# Reshaping a nanobody against the winged helix-turn-helix protein DUF2582

A helix-borne tryptophan, met by phenylalanines from the starting nanobody, is the landmark of this site on DUF2582, a winged helix-turn-helix protein from Fusobacteriota.

Target sequence, possibly one domain of the protein: MKYSFEMIGNNAGIIWKTLADKPKQSIVELEKETKLKRDEILLALGWLIKEDKLTYEKIGRGIKFYLK

Starting nanobody: QVQLVESGGGLVQAGGSLRLSCAASGRTSRTLLVGWFRQAPGKEREFVAAIFTFFSGTYYADSVKGRFTISRDNAKNTVYLQMNSLKPEDTAVYYCAAGLGKPGPGSSEEIYDYWGQGTQVTVSS

Predicted complex (target, then binder):
């Protein structure tokens, strides 16, 4: 099993901290800022959505994520 | 810098209970995860339990599930480990540790940046 609850939760914390410093980030920008892989970021974003910590908006053709 | 101080250790009979505290001070707002580890004489240090500081998530080593409960009081910057149904095998020095955001599983010592001095728990038969 490649991903665990503890790993996904910890990665969610990394994404949360990144968005606190630099709001409104795309997945590509989060890859650059965190050095996490895309699948790790997507799982972490799902965790933050489940915890009601995250929202997003469509900006141009992309989607930006930011903290509630 | 984060400083961690464990307390609540002691001697207890098998089947008994004990609550450990991990009081955090310093720059605690950057702590993402707090974990408990333990080291018995002659053994490698092992993971016990962890709790996220801003999520509701907790997780436990299989050997303590159902007996130990990790919790937090953010107003006091303190994490607790409630240990019930203690066994002689639980005898160890218990360490709390804080992680600031290194990638990896929460059960890995490598992701924790700050460690307390440890508190002795001795479970007699």
């Amino acid at each position: 099993m490649k991903y665990s609850f503890e790993m996904i939760g910890n990665n969610a914390g990394i994404i949360w901290k990144t968005l606190a410093d630099k709001p409104k980030q795309s997945i590509v920008e989060l890859e650059k800022e965190t050095k996490l892989k895309r699948d790790e970021i997507l799982l972490a974003l799902g965790w933050l959505i489940k915890e009601d910590k995250l929202t997003y908006e469509k900006i141009g053709r992309g989607i930006k994520f930011y903290l509630k | 810098q984060v400083q961690l101080v464990e307390s609540g250790g002691g001697l207890v009979q098998a089947g008994g209970s004990l609550r450990l505290s991990c009081a955090a001070s310093g720059r605690t707002s950057r702590t993402l995860l707090v974990g408990w580890f333990r080291q018995a004489p002659g053994k490698e240090r092992e993971f016990v339990a962890a709790i996220f500081t801003f999520f509701s998530g907790t997780y436990y080593a299989d050997s303590v599930k159902g007996r130990f409960t990790i919790s937090r009081d953010n107003a006091k910057n303190t994490v607790y480990l409630q240990m019930n149904s203690l066994k002689p095998e639980d005898t160890a020095v218990y360490y709390c540790a804080a992680g600031l955001g290194k990638p990896g599983p929460g059960s890995s010592e490598e992701i924790y940046d700050y460690w307390g001095q440890g508190t002795q728990v001795t479970v007699s038969s």

Residues are numbered sequentially along each chain, without an antibody numbering scheme. The tryptophan is target Trp47, part of a mostly helical surface. The nanobody's CDR2 loop covers it with Phe52 and Phe55, CDR1 lies near target Trp16 and Lys17, and CDR3 runs past target Glu6, Asn10 and Ile14.

All structures and effects here come from computational predictions assessed at the interface, not from measurements. Each variant is built on and compared with the current lead, initially the starting nanobody.

## 1. Thr53Ser

Thr53 in CDR2 makes no consistent contact with the target. Does removing its methyl group matter?

Prediction: The variant comes out behind and cannot be placed reliably on the target. Contacts do not explain this; threonine may help shape the loop.

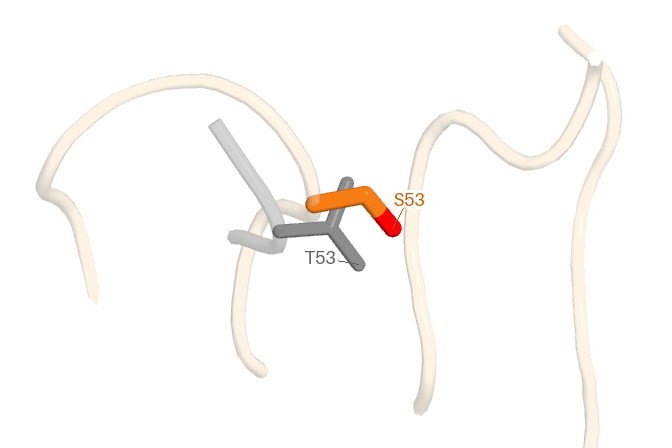
Thr53Ser, with the old side chain gray and the new one orange; target residues, blue in close-ups, are too distant to appear here. In every panel, a dashed line is a polar contact in that particular model; the description keeps to bonds found in a majority of the models.

## 2. Ser56His and Thr58Asn

In CDR2, Ser56 hydrogen-bonds to target Glu51, while Thr58 grazes target Phe5. What happens with histidine and asparagine in their places?

Prediction: The modelled interaction gets stronger, and both substitutions are kept. His56 rests against Glu51 and bonds to it through backbone and side chain, while Asn58 stays peripheral. Binder Gly106 gains a backbone bond to target Glu6, and binder Phe52 leaves target Asn10. This comparison cannot credit either substitution alone.

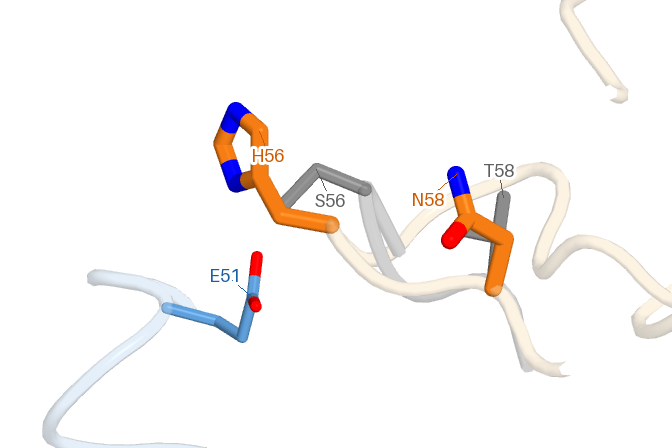
Ser56His and Thr58Asn with target Glu51.

## 3. His56Ser

His56 both lies against target Glu51 and hydrogen-bonds to it. What if serine returns while binder Asn58 stays?

Prediction: This is a poorer predicted binder, so His56 remains. Serine keeps the hydrogen bonds but loses the packing, suggesting that the imidazole ring contributes useful contact surface.

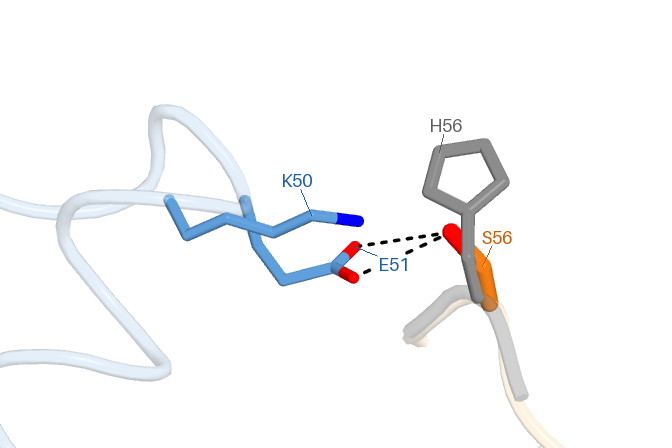
His56Ser beside target Lys50 and Glu51.

## 4. Gly106Ala

The backbone of Gly106 in CDR3 hydrogen-bonds to target Glu6. What does adding a methyl group do?

Prediction: The variant falls far behind, with no dependable binding geometry. The loop may need the tight clearance or unusual backbone angles that glycine allows.

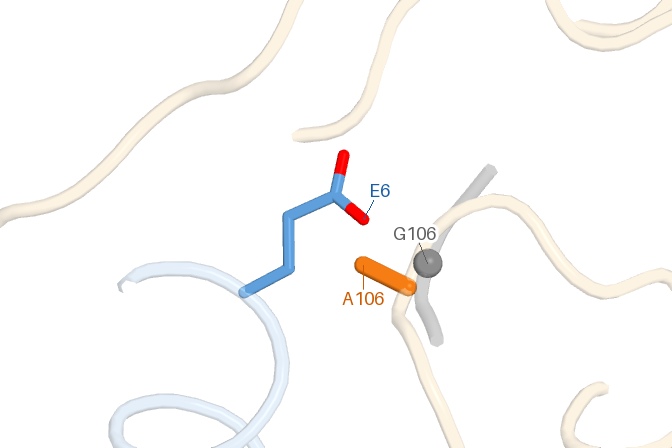
Gly106Ala near target Glu6.

## 5. Ser107Arg

Ser107 in CDR3 hydrogen-bonds to target Glu6 through its backbone and hydroxyl. How does a long, positive arginine compare?

Prediction: Arginine comes out ahead and joins the current lead. It forms a salt bridge with Glu6. Charge pairing apparently outweighs the losses nearby: binder Pro105 loosens from target Glu6 and Met7, and binder Gly106 loses its bond to Glu6.

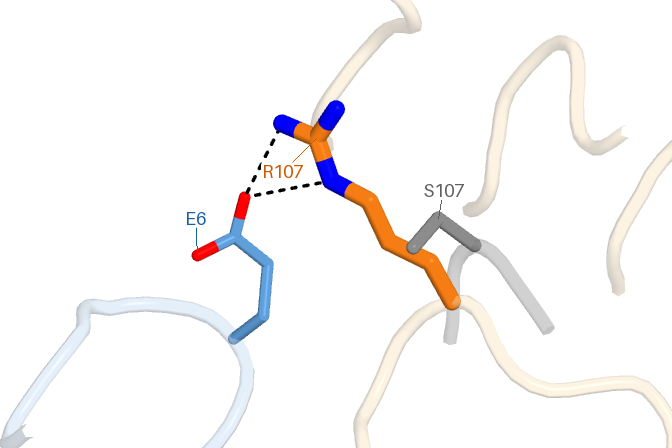
Ser107Arg with target Glu6.

## 6. Lys102Gly

Lys102 in CDR3 uses its backbone to hydrogen-bond to target Asn10. What follows from deleting its side chain?

Prediction: The modelled interaction gets much weaker. Glycine loses the bond and only skims target Asn10 and Ile14, while binder Leu32 and Phe55 lose their packing against target Trp16. Added flexibility may unsettle the loop and the wider fit.

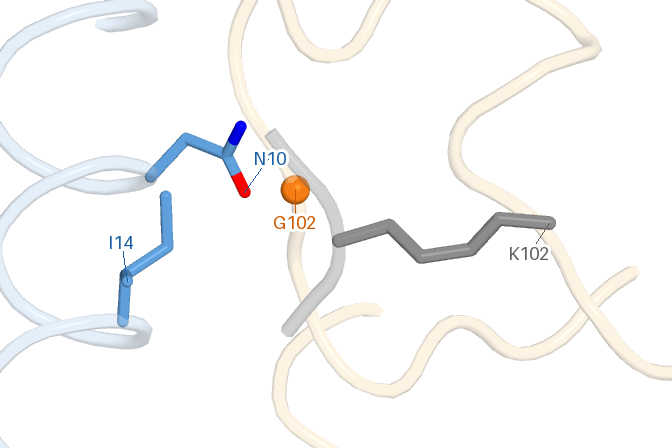
Lys102Gly near target Asn10 and Ile14.

## 7. His56Asn

His56 meets target Glu51 with ring packing and hydrogen bonds. How does asparagine, another hydrogen-bond donor, fare?

Prediction: It comes out behind. Only the backbone bond to Glu51 survives; binder Pro105 regains target Met7, but binder Phe55 loses target Trp16. Like serine, asparagine seems too small to replace the ring.

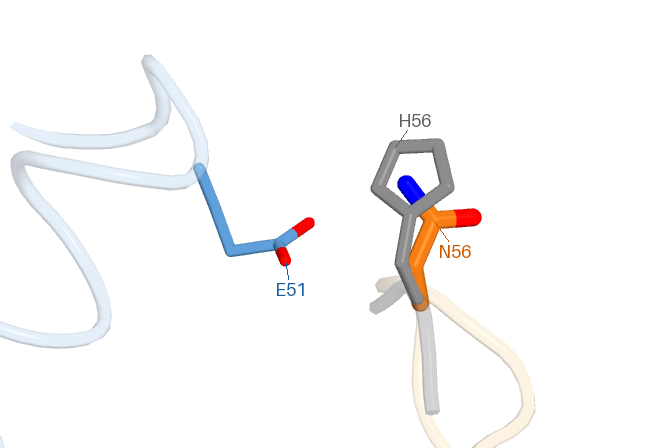
His56Asn beside target Glu51.

## 8. Pro105Thr

Pro105 in CDR3 now only brushes target Met7. What changes with threonine?

Prediction: The result is a better predicted binder and becomes the current lead. Thr105 hydrogen-bonds to target Glu6 and nestles against Met7. Its hydroxyl and methyl groups plausibly suit these adjacent acidic and nonpolar neighbours.

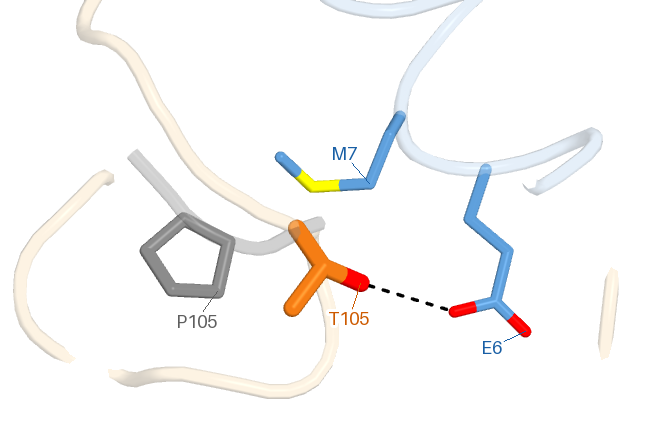
Pro105Thr with target Glu6 and Met7.

## 9. Tyr59His

Tyr59 in CDR2 lies against target Phe5 and Glu6. What is the effect of a smaller, more polar ring?

Prediction: Histidine makes a far poorer predicted binder. It keeps Glu6 but loses Phe5. Binder Phe52 also parts from Phe5, and binder Thr105 loses its bond to Glu6. The larger ring probably helps seat this end of the interface.

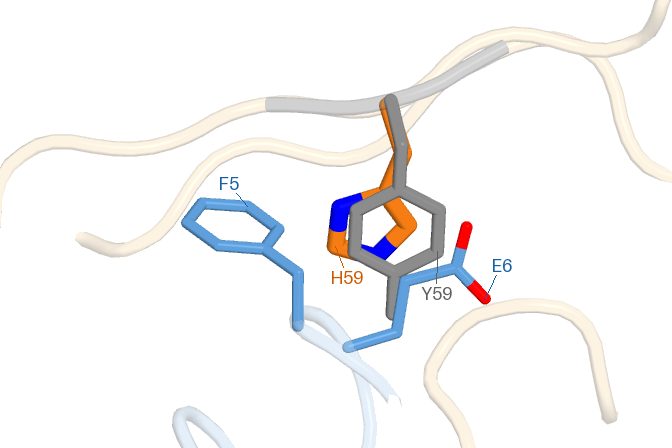
Tyr59His beside target Phe5 and Glu6.

## 10. Leu32Tyr

Leu32 in CDR1 covers target Gly13 and Trp16. How does the bulkier tyrosine compare?

Prediction: The two come out about level, and leucine stays. Tyr32 keeps those contacts and adds packing and hydrogen bonds at target Asn10. Binder Arg30 and Thr105 gain packing against target Ala20 and Glu6, respectively. However, hydrogen bonds from binder Leu100 to target Lys17 and from Thr105 to Glu6 disappear, so gains and losses may cancel.

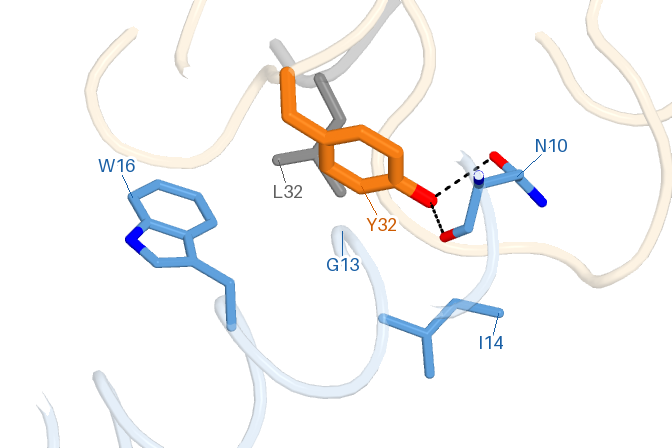
Leu32Tyr among target Asn10, Gly13, Ile14 and Trp16.

## 11. Asn58Tyr and Gly104Tyr

Asn58 in CDR2 scarcely reaches target Phe5, and the backbone of Gly104 in CDR3 bonds to target Asn10. What if both become tyrosine?

Prediction: The modelled interaction weakens sharply. Both positions keep their contacts, but binder Leu100 loses its backbone bond to target Lys17. Added bulk may shift CDR3, though the two substitutions' effects cannot be separated.

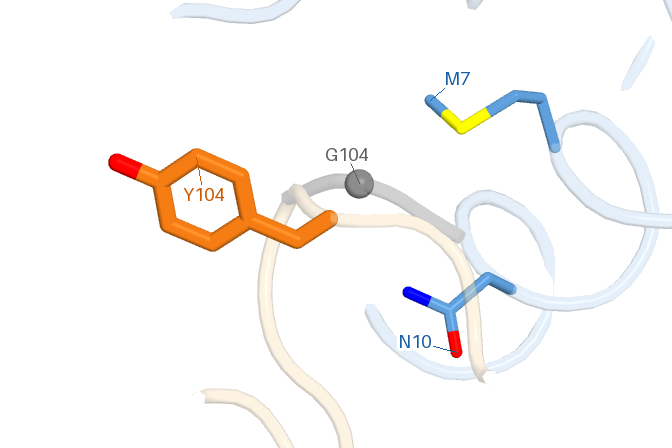
Gly104Tyr with target Met7 and Asn10.

## 12. Ile111Leu

Ile111 in CDR3 makes glancing contact with target Asn10. Does moving its side-chain branch matter?

Prediction: Modelled binding is essentially unchanged, and isoleucine is retained. Leucine is just as marginal to Asn10, probably leaving the interface little to distinguish.

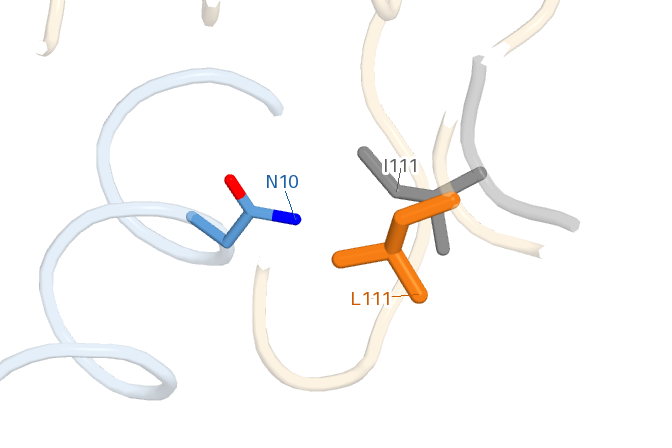
Ile111Leu near target Asn10.

## 13. Gly57Leu and Arg107Thr

Gly57 in CDR2 grazes target Phe5, while Arg107 in CDR3 leans on target Glu6 and forms a salt bridge with it. What do leucine and threonine do here?

Prediction: Together they come out far behind, and the binder's placement becomes uncertain. Threonine cannot supply the charge, and leucine may crowd CDR2; either or both could be responsible.

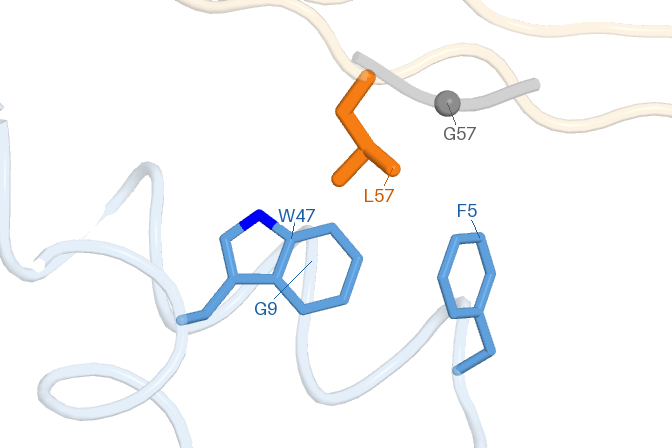
Gly57Leu with target Phe5, Gly9 and Trp47.

## 14. Arg30Tyr

Arg30 in CDR1 forms a salt bridge with target Asp21 but also sits near the positive target Lys17. How does an uncharged ring fare?

Prediction: It is neither ahead nor behind to any clear degree, so arginine stays. Tyr30 merely brushes Lys17. Removing an attraction and a repulsion together may balance out.

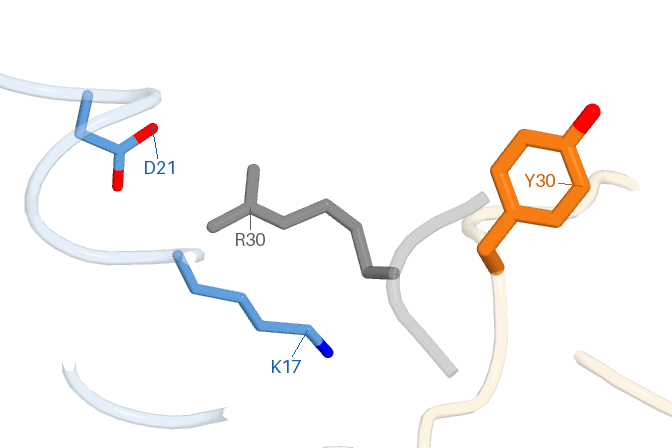
Arg30Tyr near target Lys17 and Asp21.

## 15. Tyr59Phe

Tyr59 rests on target Phe5 and Glu6. What happens without its hydroxyl?

Prediction: The modelled interaction gets weaker. The ring keeps its partners, but Glu6 loses its hydrogen bond with binder Thr105 and its packing with binder Arg107. The hydroxyl may help organize this cluster, while the preserved ring could explain why the setback is smaller than with histidine.

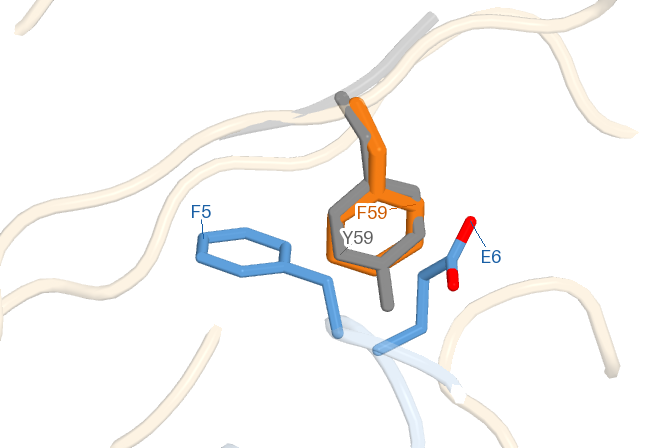
Tyr59Phe beside target Phe5 and Glu6.

## 16. Gly104His

Gly104 hydrogen-bonds to target Asn10 through its backbone. What does histidine do as the sole substitution?

Prediction: The variant is a much poorer predicted binder despite new contacts. His104 moves its backbone bond to target Asn11, touches target Leu36 and bonds to target Glu40. Binder Leu32 gains Asn10, while binder Thr105 loses its bond to target Glu6. A side chain here seems to disturb the seating of CDR3.

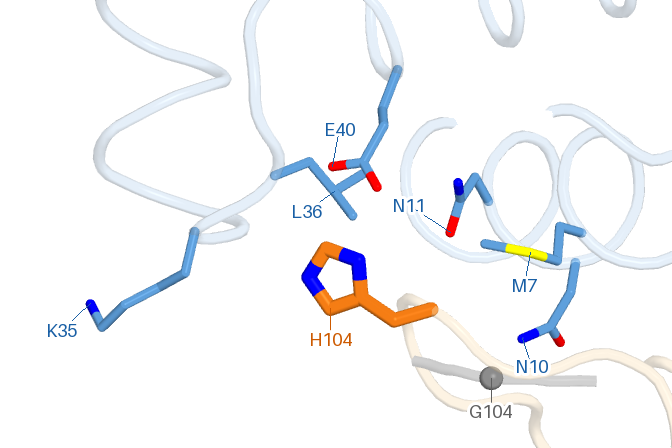
Gly104His among target Met7, Asn10, Asn11, Lys35, Leu36 and Glu40.

## 17. Phe52Ile and Gly104Thr

Phe52 in CDR2 fits against target Phe5, Gly9 and Trp47, and Gly104 in CDR3 bonds to target Asn10. What if both take beta-branched side chains?

Prediction: The pair lands far behind, without a trustworthy arrangement on the target. Lost aromatic packing and a constrained CDR3 are both plausible causes, and the share due to Phe52Ile is unknown.

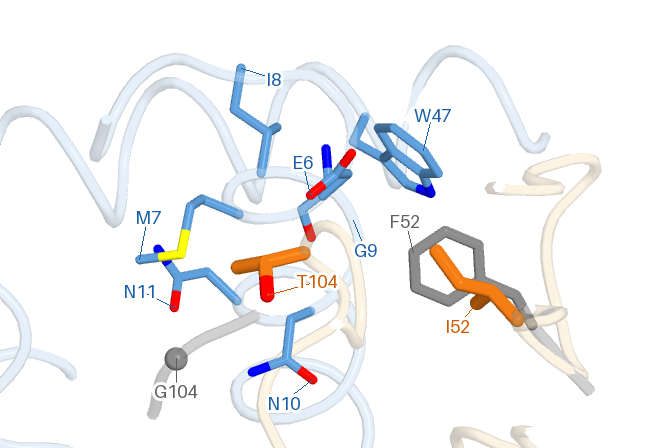
Phe52Ile and Gly104Thr laid onto the earlier design's pose, with target residues including Gly9, Asn10 and Trp47.

## 18. Thr105Ala

Thr105 hydrogen-bonds to target Glu6 and sits against target Met7. How does the smaller alanine compare?

Prediction: Alanine comes out behind. The hydrogen bond is gone and Met7 is hardly reached, suggesting that threonine's advantage lies in its own side chain, beyond simply replacing proline.

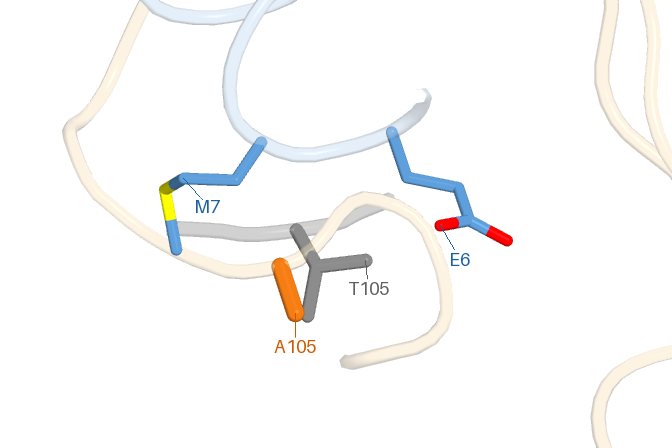
Thr105Ala with target Glu6 and Met7.

## 19. Phe54Ile

In the current lead, Phe54 in CDR2 only skims target Trp16, Glu51 and Lys53. What does a compact, branched hydrophobic residue do?

Prediction: The modelled interaction gets stronger, and the substitution is kept. Ile54 settles against Trp16, probably fitting its indole more closely than the phenyl ring does.

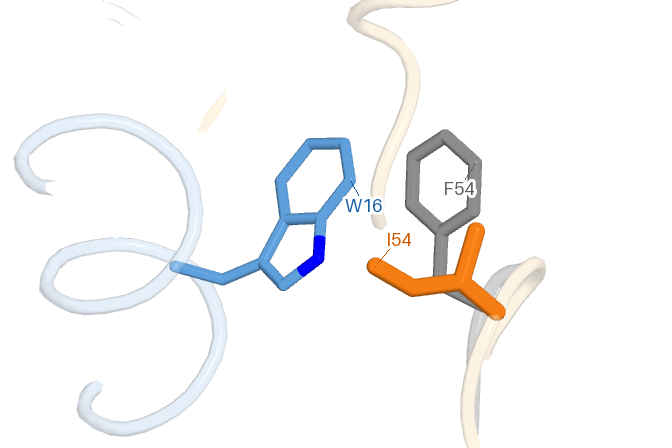
Phe54Ile beside target Trp16.

## What this target wants from a binder

The best design overall is variant 19, which carries Phe54Ile, Ser56His, Thr58Asn, Pro105Thr and Ser107Arg. It comes out far ahead of the starting nanobody in the prediction, with a confidently modelled interface.

Final sequence: QVQLVESGGGLVQAGGSLRLSCAASGRTSRTLLVGWFRQAPGKEREFVAAIFTIFHGNYYADSVKGRFTISRDNAKNTVYLQMNSLKPEDTAVYYCAAGLGKPGTGRSEEIYDYWGQGTQVTVSS

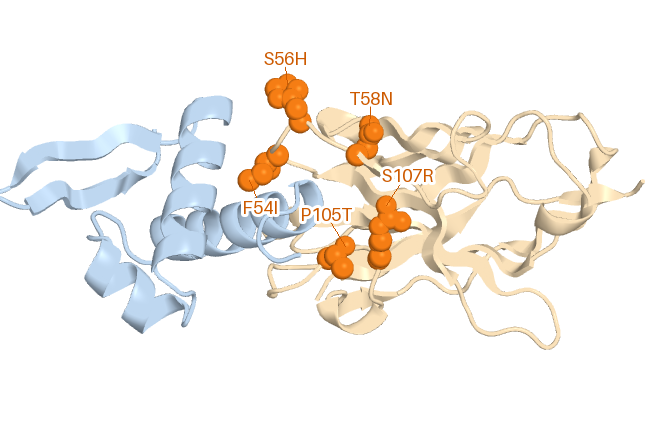
The whole final complex, with the target pale blue, the binder pale orange and side chains that differ from the start as orange spheres.

In CDR2, the predictions favor closely fitted hydrophobic and aromatic side chains: isoleucine at 54 against target Trp16, histidine at 56 against target Glu51, and a complete tyrosine at 59 over target Phe5 and Glu6. Binder Phe52 and Phe55 cover the patch around target Trp47, though neither is tested alone.

In CDR3, they favor a positive side chain at 107 and a small hydrogen-bonding one at 105, both facing target Glu6, with Gly104 and Gly106 preserved. Backbone bonds from binder Lys102 and Gly104 to target Asn10, and from binder Leu100 to target Lys17, complete this side. Binder positions 30, 32 and 111 tolerate the alternatives tried, without gain.

The predictions argue against giving those CDR3 glycines side chains, replacing binder Lys102 with glycine, or shrinking binder Thr53, His56, Tyr59 or Thr105. Extra contacts seem to pay only when the loops keep their overall fit.